The target is a DUF6504 domain-containing protein from Alicyclobacillus.

Target sequence: MSRLVRRPLAVLRWKDDLPLSFVYEGQRHQVRWILDEWWEMGEWWRAGRDRRMVRVWTDVGACMDLECEEGVWRVYRIWD

Starting antibody Fv, numbered sequentially along each chain: VH: QVQLVQSGAEVKKPGASVKVSCKAFGYTFLDYLIHWVRQAPGQGLEWVGWIMIIFGATNYAQKFQGRVTMTRDTSISTAYMELSRLRSDDTAVYYCARSSGQGGYLDIWGQGTMVTVSS VL: DIQMTQSPSSVSASVGDRVTIACRASESIENRLNWYQQRPGKAPQLLIYAASTLQSGVPSRFSGSGSGTDFTLTINSLQPEDFATYYCQQSLYNDLTFGGGTKLEIK

Here is the predicted structure of the unmutated complex.
């Protein structure tokens, strides 16, 4: 099961423009594994709408899809 | 006009606490972090911590852990820093400054609040 | 913690000179290095972020370069208002750390 959340995060540590450690809803997360990476295409008539997507497993047992749109990372989806 | 306006100077005795305010104007307060940075007279800049406004989550420098509390009141776009058990080496100008949650650079600074701790 | 070392601690120069200021990180910080100017009695102001990107409103005589551990701020053709203290700051970790500062003085 999953929940779309599309909520902001604060990055605690970067590596190669990826958020390896971050705060979401007051909880610190350290990425343990990057499970998948992909792009979601934006509208073909609107440049700059593509989103970089990363599925992560974190040290507190969370599985999340992170999205980056226009250089801004958010938690897009949380998996149960 | 984006700005941060801080509360006025404070004179405190050792062992007391001080609470400094930082009011935001001209931008969406919830979208940013507020950092606190201090500067002792004639010295460099020292990061104290930040608060993530939307969630209220905080991150403090280890040196201040247990003595500093950062809070905010979103209804009046104001962040606060409280420093307890003051000692003479806490004498400094305390700045608030904003960043995005991700850029880590401080693009708008308050004017600073002088806190003097003297016996 | 990442240590940031600036050199020199002070430099004397004349209006019209070119000045460079160095900043070294104790470990790679990629391009996540920011520069600030602080005039006497004033709050710091952001000059450059991401090593080389000028903040809006900053004159083009300022430039930044470097990546990894070694970074440089360059001021071409110094103006009277440029006599100030300059700080570097890393943001690879959001526990921010600043360099010790470089004071730029009139000769």
């Amino acid at each position: 099961m999953s929940r779309l959340v599309r909520r902001p995060l604060a990055v605690l540590r970067w590596k190669d423009d990826l958020p390896l450690s971050f705060v979401y809803e007051g909880q610190r997360h350290q990425v343990r594994w990057i499970l998948d990476e992909w792009w979601e295409m934006g509208e073909w008539w609107r440049a700059g709408r593509d989103r970089r997507m990363v599925r992560v497993w974190t040290d507190v047992g969370a599985c999340m899809d992170l999205e980056c749109e226009e250089g801004v990372w958010r938690v897009y989806r949380i998996w149960d | 006009q984006v700005q941060l306006v801080q509360s006025g100077a404070e004179v405190k005795k050792p062992g007391a606490s001080v609470k400094v305010s930082c009011k935001a104007f001209g931008y969406t307060f919830l979208d940013y972090l507020i950092h606190w940075v201090r500067q002792a007279p004639g010295q460099g800049l020292e990061w104290v911590g930040w608060i993530m406004i939307i969630f209220g989550a905080t991150n403090y420098a280890q040196k201040f852990q247990g003595r500093v509390t950062m809070t905010r009141d979103t209804s009046i776009s104001t962040a606060y820093m409280e420093l307890s058990r003051l000692r003479s080496d806490d004498t400094a100008v305390y700045y608030c400054a904003r960043s995005s949650g991700q850029g880590g650079y401080l693009d708008i600074w308050g004017q600073g609040t002088m806190v003097t701790v003297s016996s | 913690d990442i240590q940031m070392t600036q050199s020199p601690s002070s430099v004397s120069a004349s209006v019209g000179d070119r000045v460079t200021i160095a900043c070294r990180a104790s470990e790679s910080i990629e391009n996540r290095l920011n520069w600030y100017q602080q005039r006497p009695g004033k709050a710091p102001q952001l000059l450059i972020y991401a090593a080389s990107t000028l903040q809006s409103g900053v004159p083009s005589r300022f430039s930044g370069s470097g990546s990894g551990t070694d970074f440089t701020l360059t001021i071409n053709s110094l103006q009277p208002e440029d006599f100030a203290t300059y700080y570097c700051q890393q943001s690879l970790y959001n526990d921010l750390t600043f360099g010790g500062g470089t004071k730029l003085e009139i000769k």

All structures and binding changes here are computed predictions, not measurements.

## Step 1

What do VH G101A and VL Y93T do to the starting design?

Result: They are predicted to improve binding, and this variant becomes the working design. VH Ala101 keeps the backbone hydrogen bond with target Val11 and adds a methyl group against target Ala10. VL Thr93 contacts target Arg13 as the tyrosine does, while VL Glu27 gains a salt bridge to that arginine. Either substitution could be responsible.

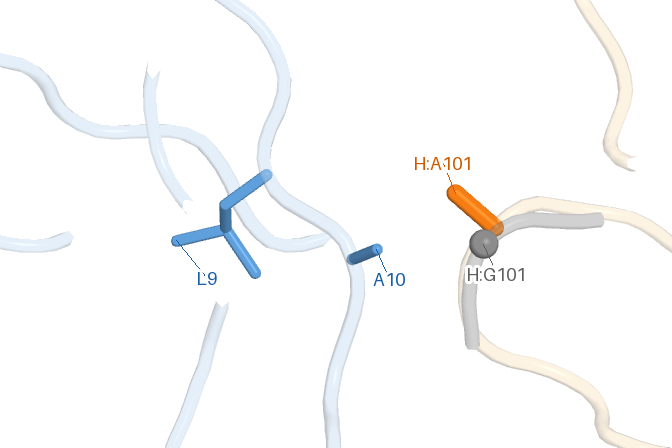
VH G101A beside target Leu9 and Ala10, with the old side chain gray, the new one orange and target residues blue. In every panel, a dashed line is a polar contact in that particular model; a bond that most other predictions lack is treated as absent in the text.

## Step 2

How does the working design respond to VH W50I, VH N59D and VL R32I?

Result: The predicted effect is strongly negative, and no reliable pose emerges. In the working design, VH Trp50 covers target Ala10 and Leu12, VH Asn59 hydrogen-bonds to target Arg28, and VL Arg32 engages target Trp14 and Asp17. This step cannot show which disturbance matters.

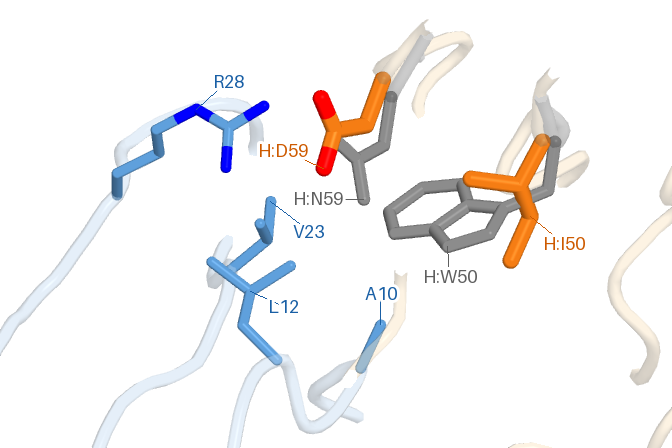
VH W50I and N59D laid onto the earlier pose, near target Ala10, Leu12 and Arg28.

## Step 3

What follows from VH A101L, VH Q102N and VL R32Y?

Result: The variant scores below the working design. It docks differently, with VH Leu101 and Asn102 contacting target Trp57, and VL Tyr32 against target Gln30 and Arg32. This gives up the site that VH Gln102 fills among target Leu9, Val11, Trp14, Val72 and Trp73, and the new contacts apparently do not compensate.

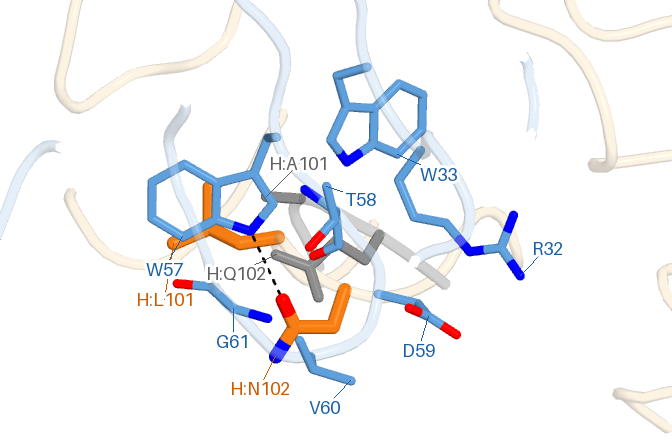
VH Q102N and A101L near target Arg32, Trp33 and Trp57, with the old binder laid onto the new pose.

## Step 4

What does VL R32I do alone?

Result: It is predicted to impair binding severely, leaving no dependable pose. The arginine, in CDR-L1, lies against target Trp14 and forms a salt bridge with target Asp17. Isoleucine is shorter and uncharged, which probably explains the loss. This substitution could by itself account for step 2.

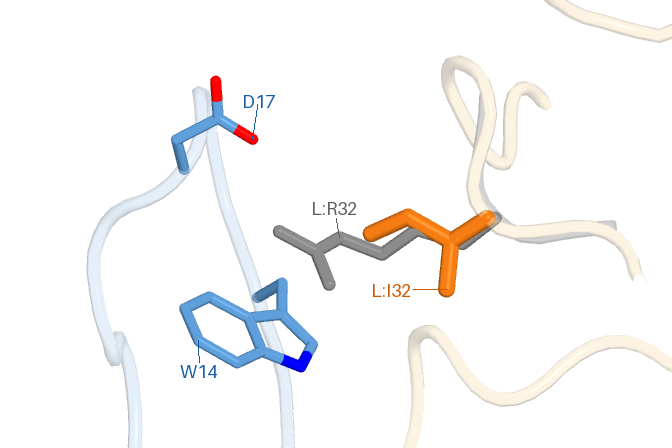
VL R32I on the earlier pose, with target Trp14 and Asp17.

## Step 5

How do VH F55H and VL E30F fare together?

Result: The pair is predicted to be harmful. VH Phe55 touches target Arg7, Pro8 and Glu25, but histidine keeps only the last, and nearby VH Met52 and Ile54 lose packing too. VL Phe30 removes a negative charge near target Asp16 and Asp17, yet gives up a hydrogen bond to the Asp16 backbone, which VL Arg32 now makes. The lost packing may outweigh any relief of repulsion.

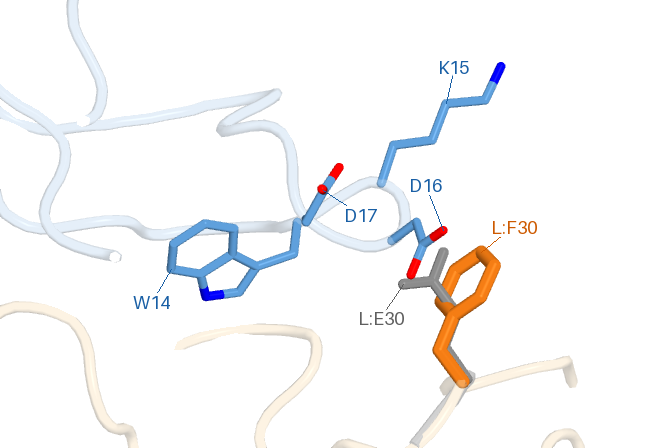
VL E30F beside target Lys15, Asp16 and Asp17.

## Step 6

What happens with an aromatic substitution, VL R32F?

Result: It scores far below the working design and cannot be placed reliably. A ring could in principle stack on target Trp14, but cannot form a salt bridge with target Asp17. With step 4, this suggests that hydrophobic contact is not enough here.

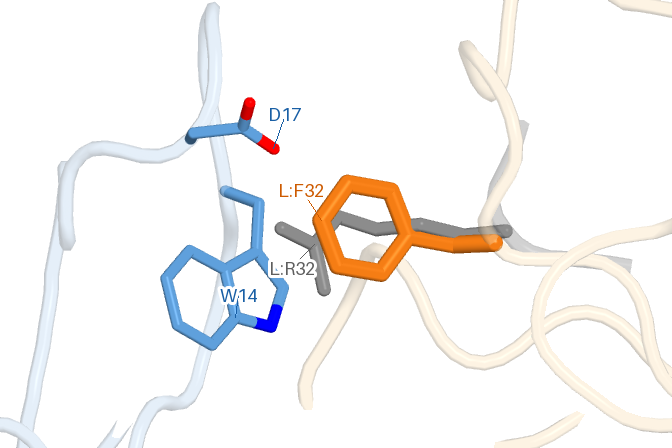
VL R32F overlaid on the earlier pose, near target Trp14 and Asp17.

## Step 7

What is the effect of VH W50V, VH Q102V and VL E30W?

Result: The set is predicted to be highly deleterious, with no trustworthy pose. Valine offers target Leu12 less surface than VH Trp50 does. At VH 102 it cannot reproduce glutamine's side-chain hydrogen bonds to the backbone of target Leu9 and Trp73. VL Trp30 also puts bulk near target Asp16, so the cause stays unresolved.

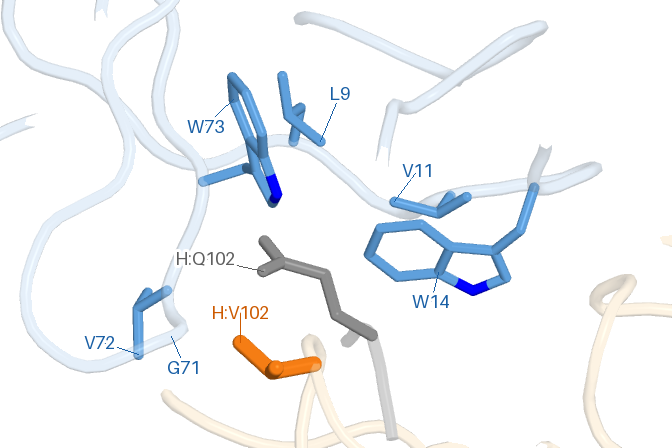
VH Q102V on the earlier pose, among target Leu9, Val11, Trp14 and Trp73.

## Step 8

Where do VH Q102K and VL R32Y leave the design?

Result: It scores far below the working design, and its placement is uncertain. Lysine would bring a charge into the largely nonpolar site around target Val11 and Trp14, while tyrosine forfeits the salt bridge to target Asp17. Both are plausible costs.

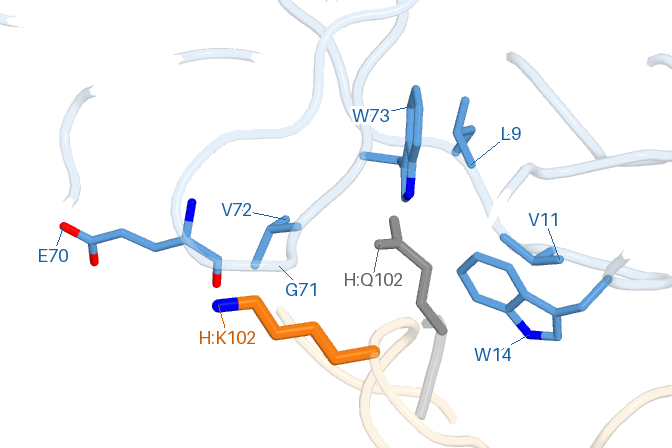
VH Q102K laid onto the earlier pose, with target Val11, Trp14, Glu70 and Trp73.

## Step 9

What comes of VH F55V, VH N59D and VH Q102M?

Result: The predicted effect is positive, and all three enter the working design. VH Asp59 turns a hydrogen bond with target Arg28 into a salt bridge. VH Met102 loses glutamine's side-chain hydrogen bonds but keeps its hydrophobic neighbours and the backbone hydrogen bond to target Trp14. VH Val55 only grazes target Glu25 and Gly26. The charge pair and methionine's nonpolar fit are likely contributors, though neither is isolated.

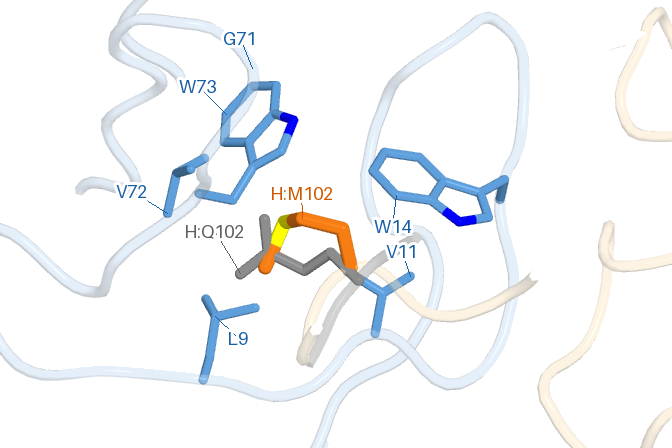
VH Q102M among target Leu9, Val11, Trp14, Val72 and Trp73.

## Step 10

How does pairing VL R32Y with VL T93H turn out?

Result: It is predicted to be very harmful, and no credible pose is found. VL Thr93 rests against target Arg13, and histidine's effect there is unknown. Losing VL Arg32 and its salt bridge is probably explanation enough.

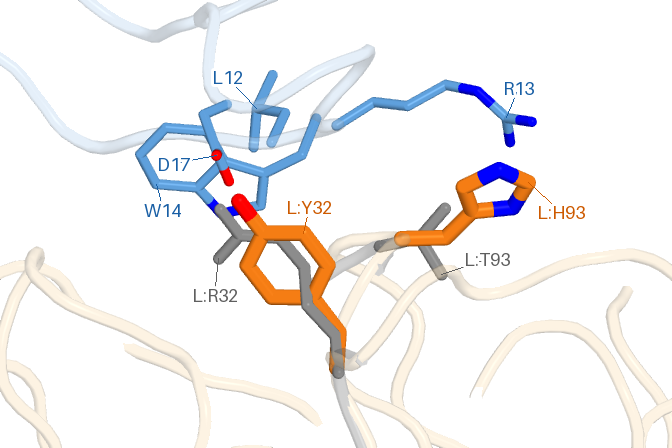
VL R32Y and T93H on the earlier pose, beside target Arg13, Trp14 and Asp17.

## Step 11

What does VL N94I do?

Result: It is predicted to be neutral and is not carried forward. Both residues lie against target Leu12 and share a backbone hydrogen bond with it. Main-chain pairing with this target strand may be why the exchange is tolerated.

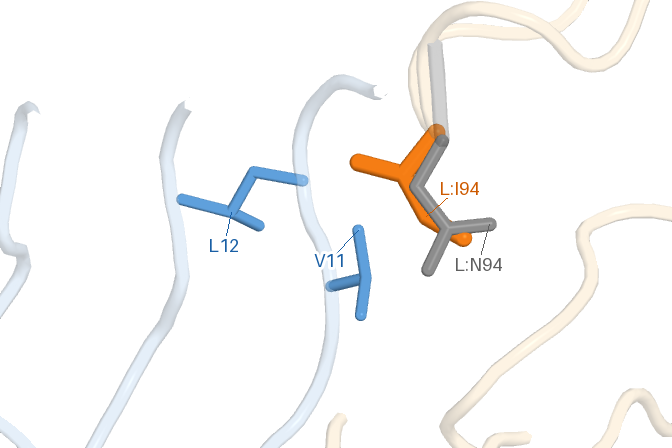
VL N94I next to target Val11 and Leu12.

## Step 12

How do VH M52I and VH M102A compare with the working design?

Result: The variant scores far below it and has no reliable pose. VH Met52 contacts target Leu9 and Ala10, where branched isoleucine may fit differently. Alanine would leave the hydrophobic site around VH 102 mostly empty, a likely but unisolated cost.

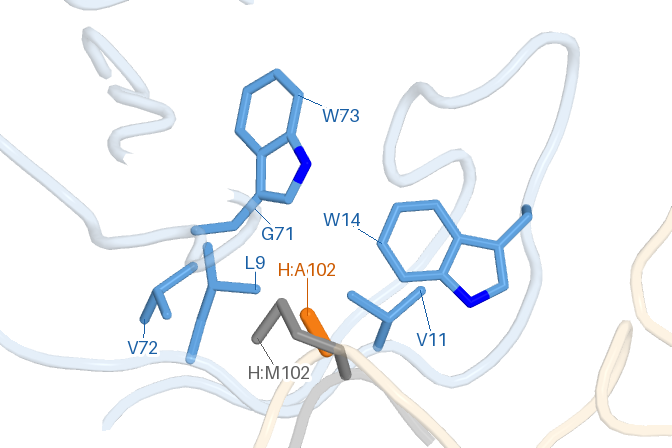
VH M102A with target Leu9, Val11, Trp14 and Trp73.

## Step 13

What happens with VH A101W?

Result: The substitution is predicted to be harmless but offers no clear gain, so alanine stays. Tryptophan preserves the backbone hydrogen bond with target Val11 and leans on target Pro8 instead of Ala10, apparently an even trade.

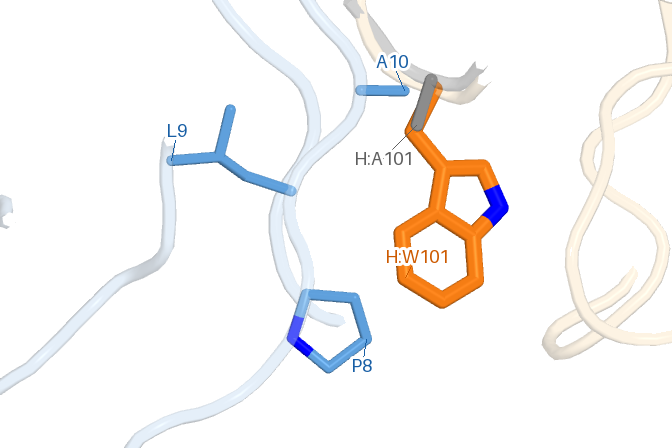
VH A101W beside target Pro8, Leu9 and Ala10.

## Step 14

What do VH D59I, VL E27K and VL R32A do together?

Result: They are predicted to impair binding greatly, with no settled pose. The original residues form salt bridges with target Arg28, Arg13 and Asp17, respectively. None of the replacements can do so, and VL Lys27 may also repel target Arg13.

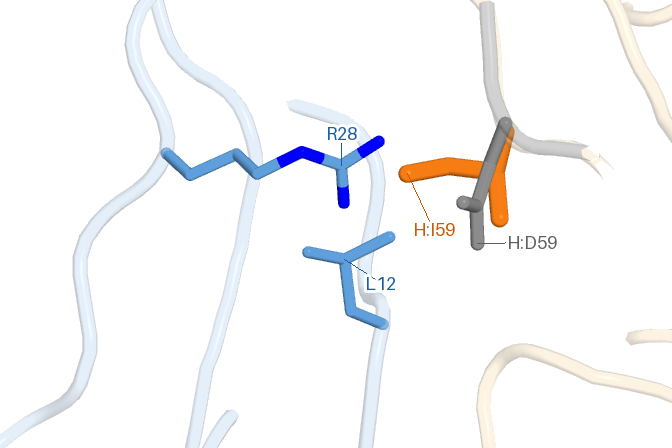
VH D59I overlaid on the earlier pose, near target Leu12 and Arg28.

## Step 15

How do VH L33M, VH W50L and VH A101R fare?

Result: The predicted effect is sharply negative, and the pose is uncertain. VH Leu33 only brushes target Ala10, so likelier causes are losing the VH Trp50 ring over target Leu12 or placing a charge at VH 101 beside nonpolar target Ala10.

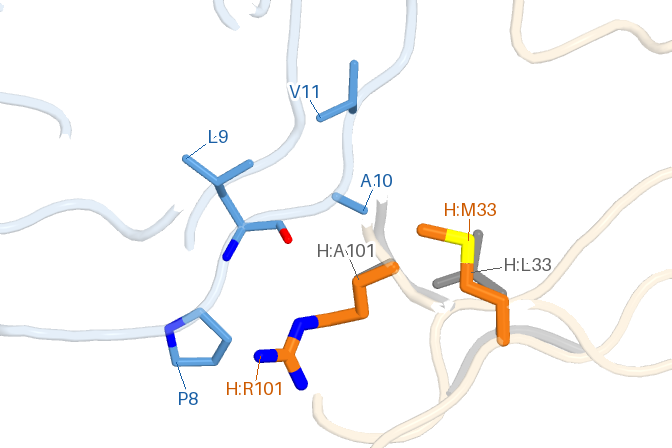
VH A101R and L33M on the earlier pose, along target Pro8 to Val11.

## Step 16

What follows from VH D59Q, VH M102F and VL N94W?

Result: The combination is predicted to be strongly deleterious, without a dependable pose. Glutamine removes the charge paired with target Arg28. Rigid phenylalanine may not fit where methionine does, and tryptophan may crowd target Leu12. These effects cannot be separated.

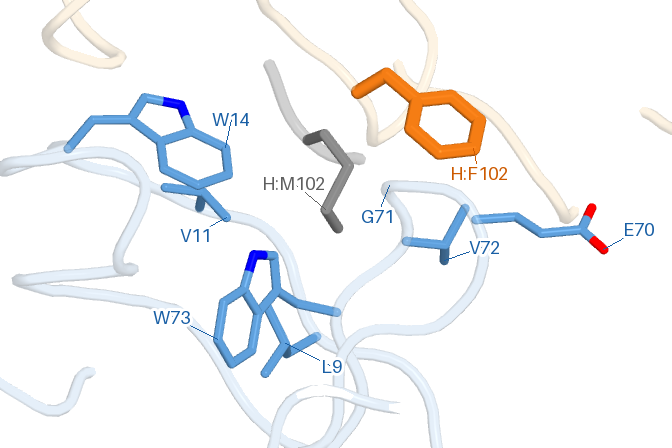
VH M102F laid onto the earlier pose, among target Val11, Trp14, Val72 and Trp73.

## Step 17

What does VH A101L do alone?

Result: It is predicted to be beneficial and joins the working design. Leucine retains the backbone hydrogen bond with target Val11 and the contact with target Ala10, and also reaches target Leu9. That added nonpolar contact probably explains the gain. The setback in step 3 therefore seems to reflect the accompanying substitutions or the earlier background.

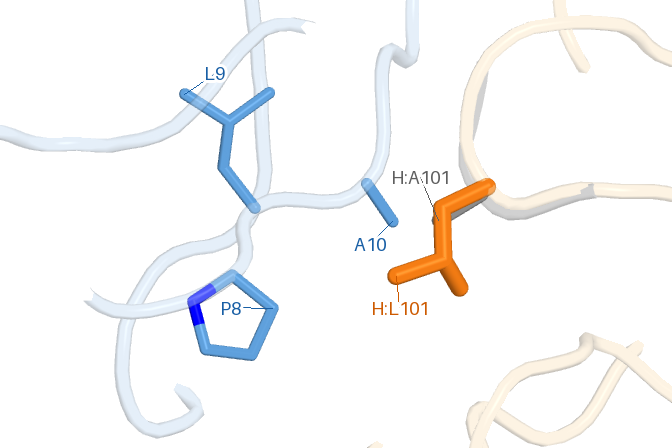
VH A101L beside target Pro8, Leu9 and Ala10.

## The best design

The step 17 variant is best overall, scoring far above the start with a confidently predicted interface. It carries VH F55V, N59D, G101L and Q102M, plus VL Y93T.

Final sequence: VH: QVQLVQSGAEVKKPGASVKVSCKAFGYTFLDYLIHWVRQAPGQGLEWVGWIMIIVGATDYAQKFQGRVTMTRDTSISTAYMELSRLRSDDTAVYYCARSSLMGGYLDIWGQGTMVTVSS VL: DIQMTQSPSSVSASVGDRVTIACRASESIENRLNWYQQRPGKAPQLLIYAASTLQSGVPSRFSGSGSGTDFTLTINSLQPEDFATYYCQQSLTNDLTFGGGTKLEIK

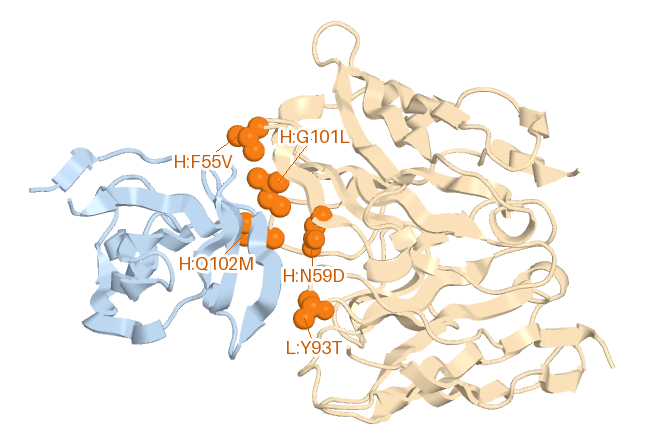
The final complex, with the target pale blue, the binder pale orange and side chains that differ from the start as orange spheres.

## What this target wants

The predictions favor backbone pairing with target Val11, Leu12 and Trp14, supplied by VH 101, VL 94 and VL 92. Nonpolar side chains surround this strand: VH Trp50 on target Leu12, VH Met52 and Leu101 on target Leu9 and Ala10, and flexible VH Met102 among target Val11, Trp14, Val72 and Trp73. VH 101 tolerates tryptophan but does best with leucine, and VL 94 accepts asparagine or isoleucine.

They also favor complementary charges. VL Arg32 opposite target Asp17 has the clearest support, while the evidence for VH Asp59 and VL Glu27, facing target Arg28 and Arg13, comes only from combined substitutions.

Above all, the predictions argue against replacing VL Arg32. Shrinking VH Trp50, or putting a short, charged or aromatic residue at VH 102, also looks unfavorable, though these appear only alongside other substitutions.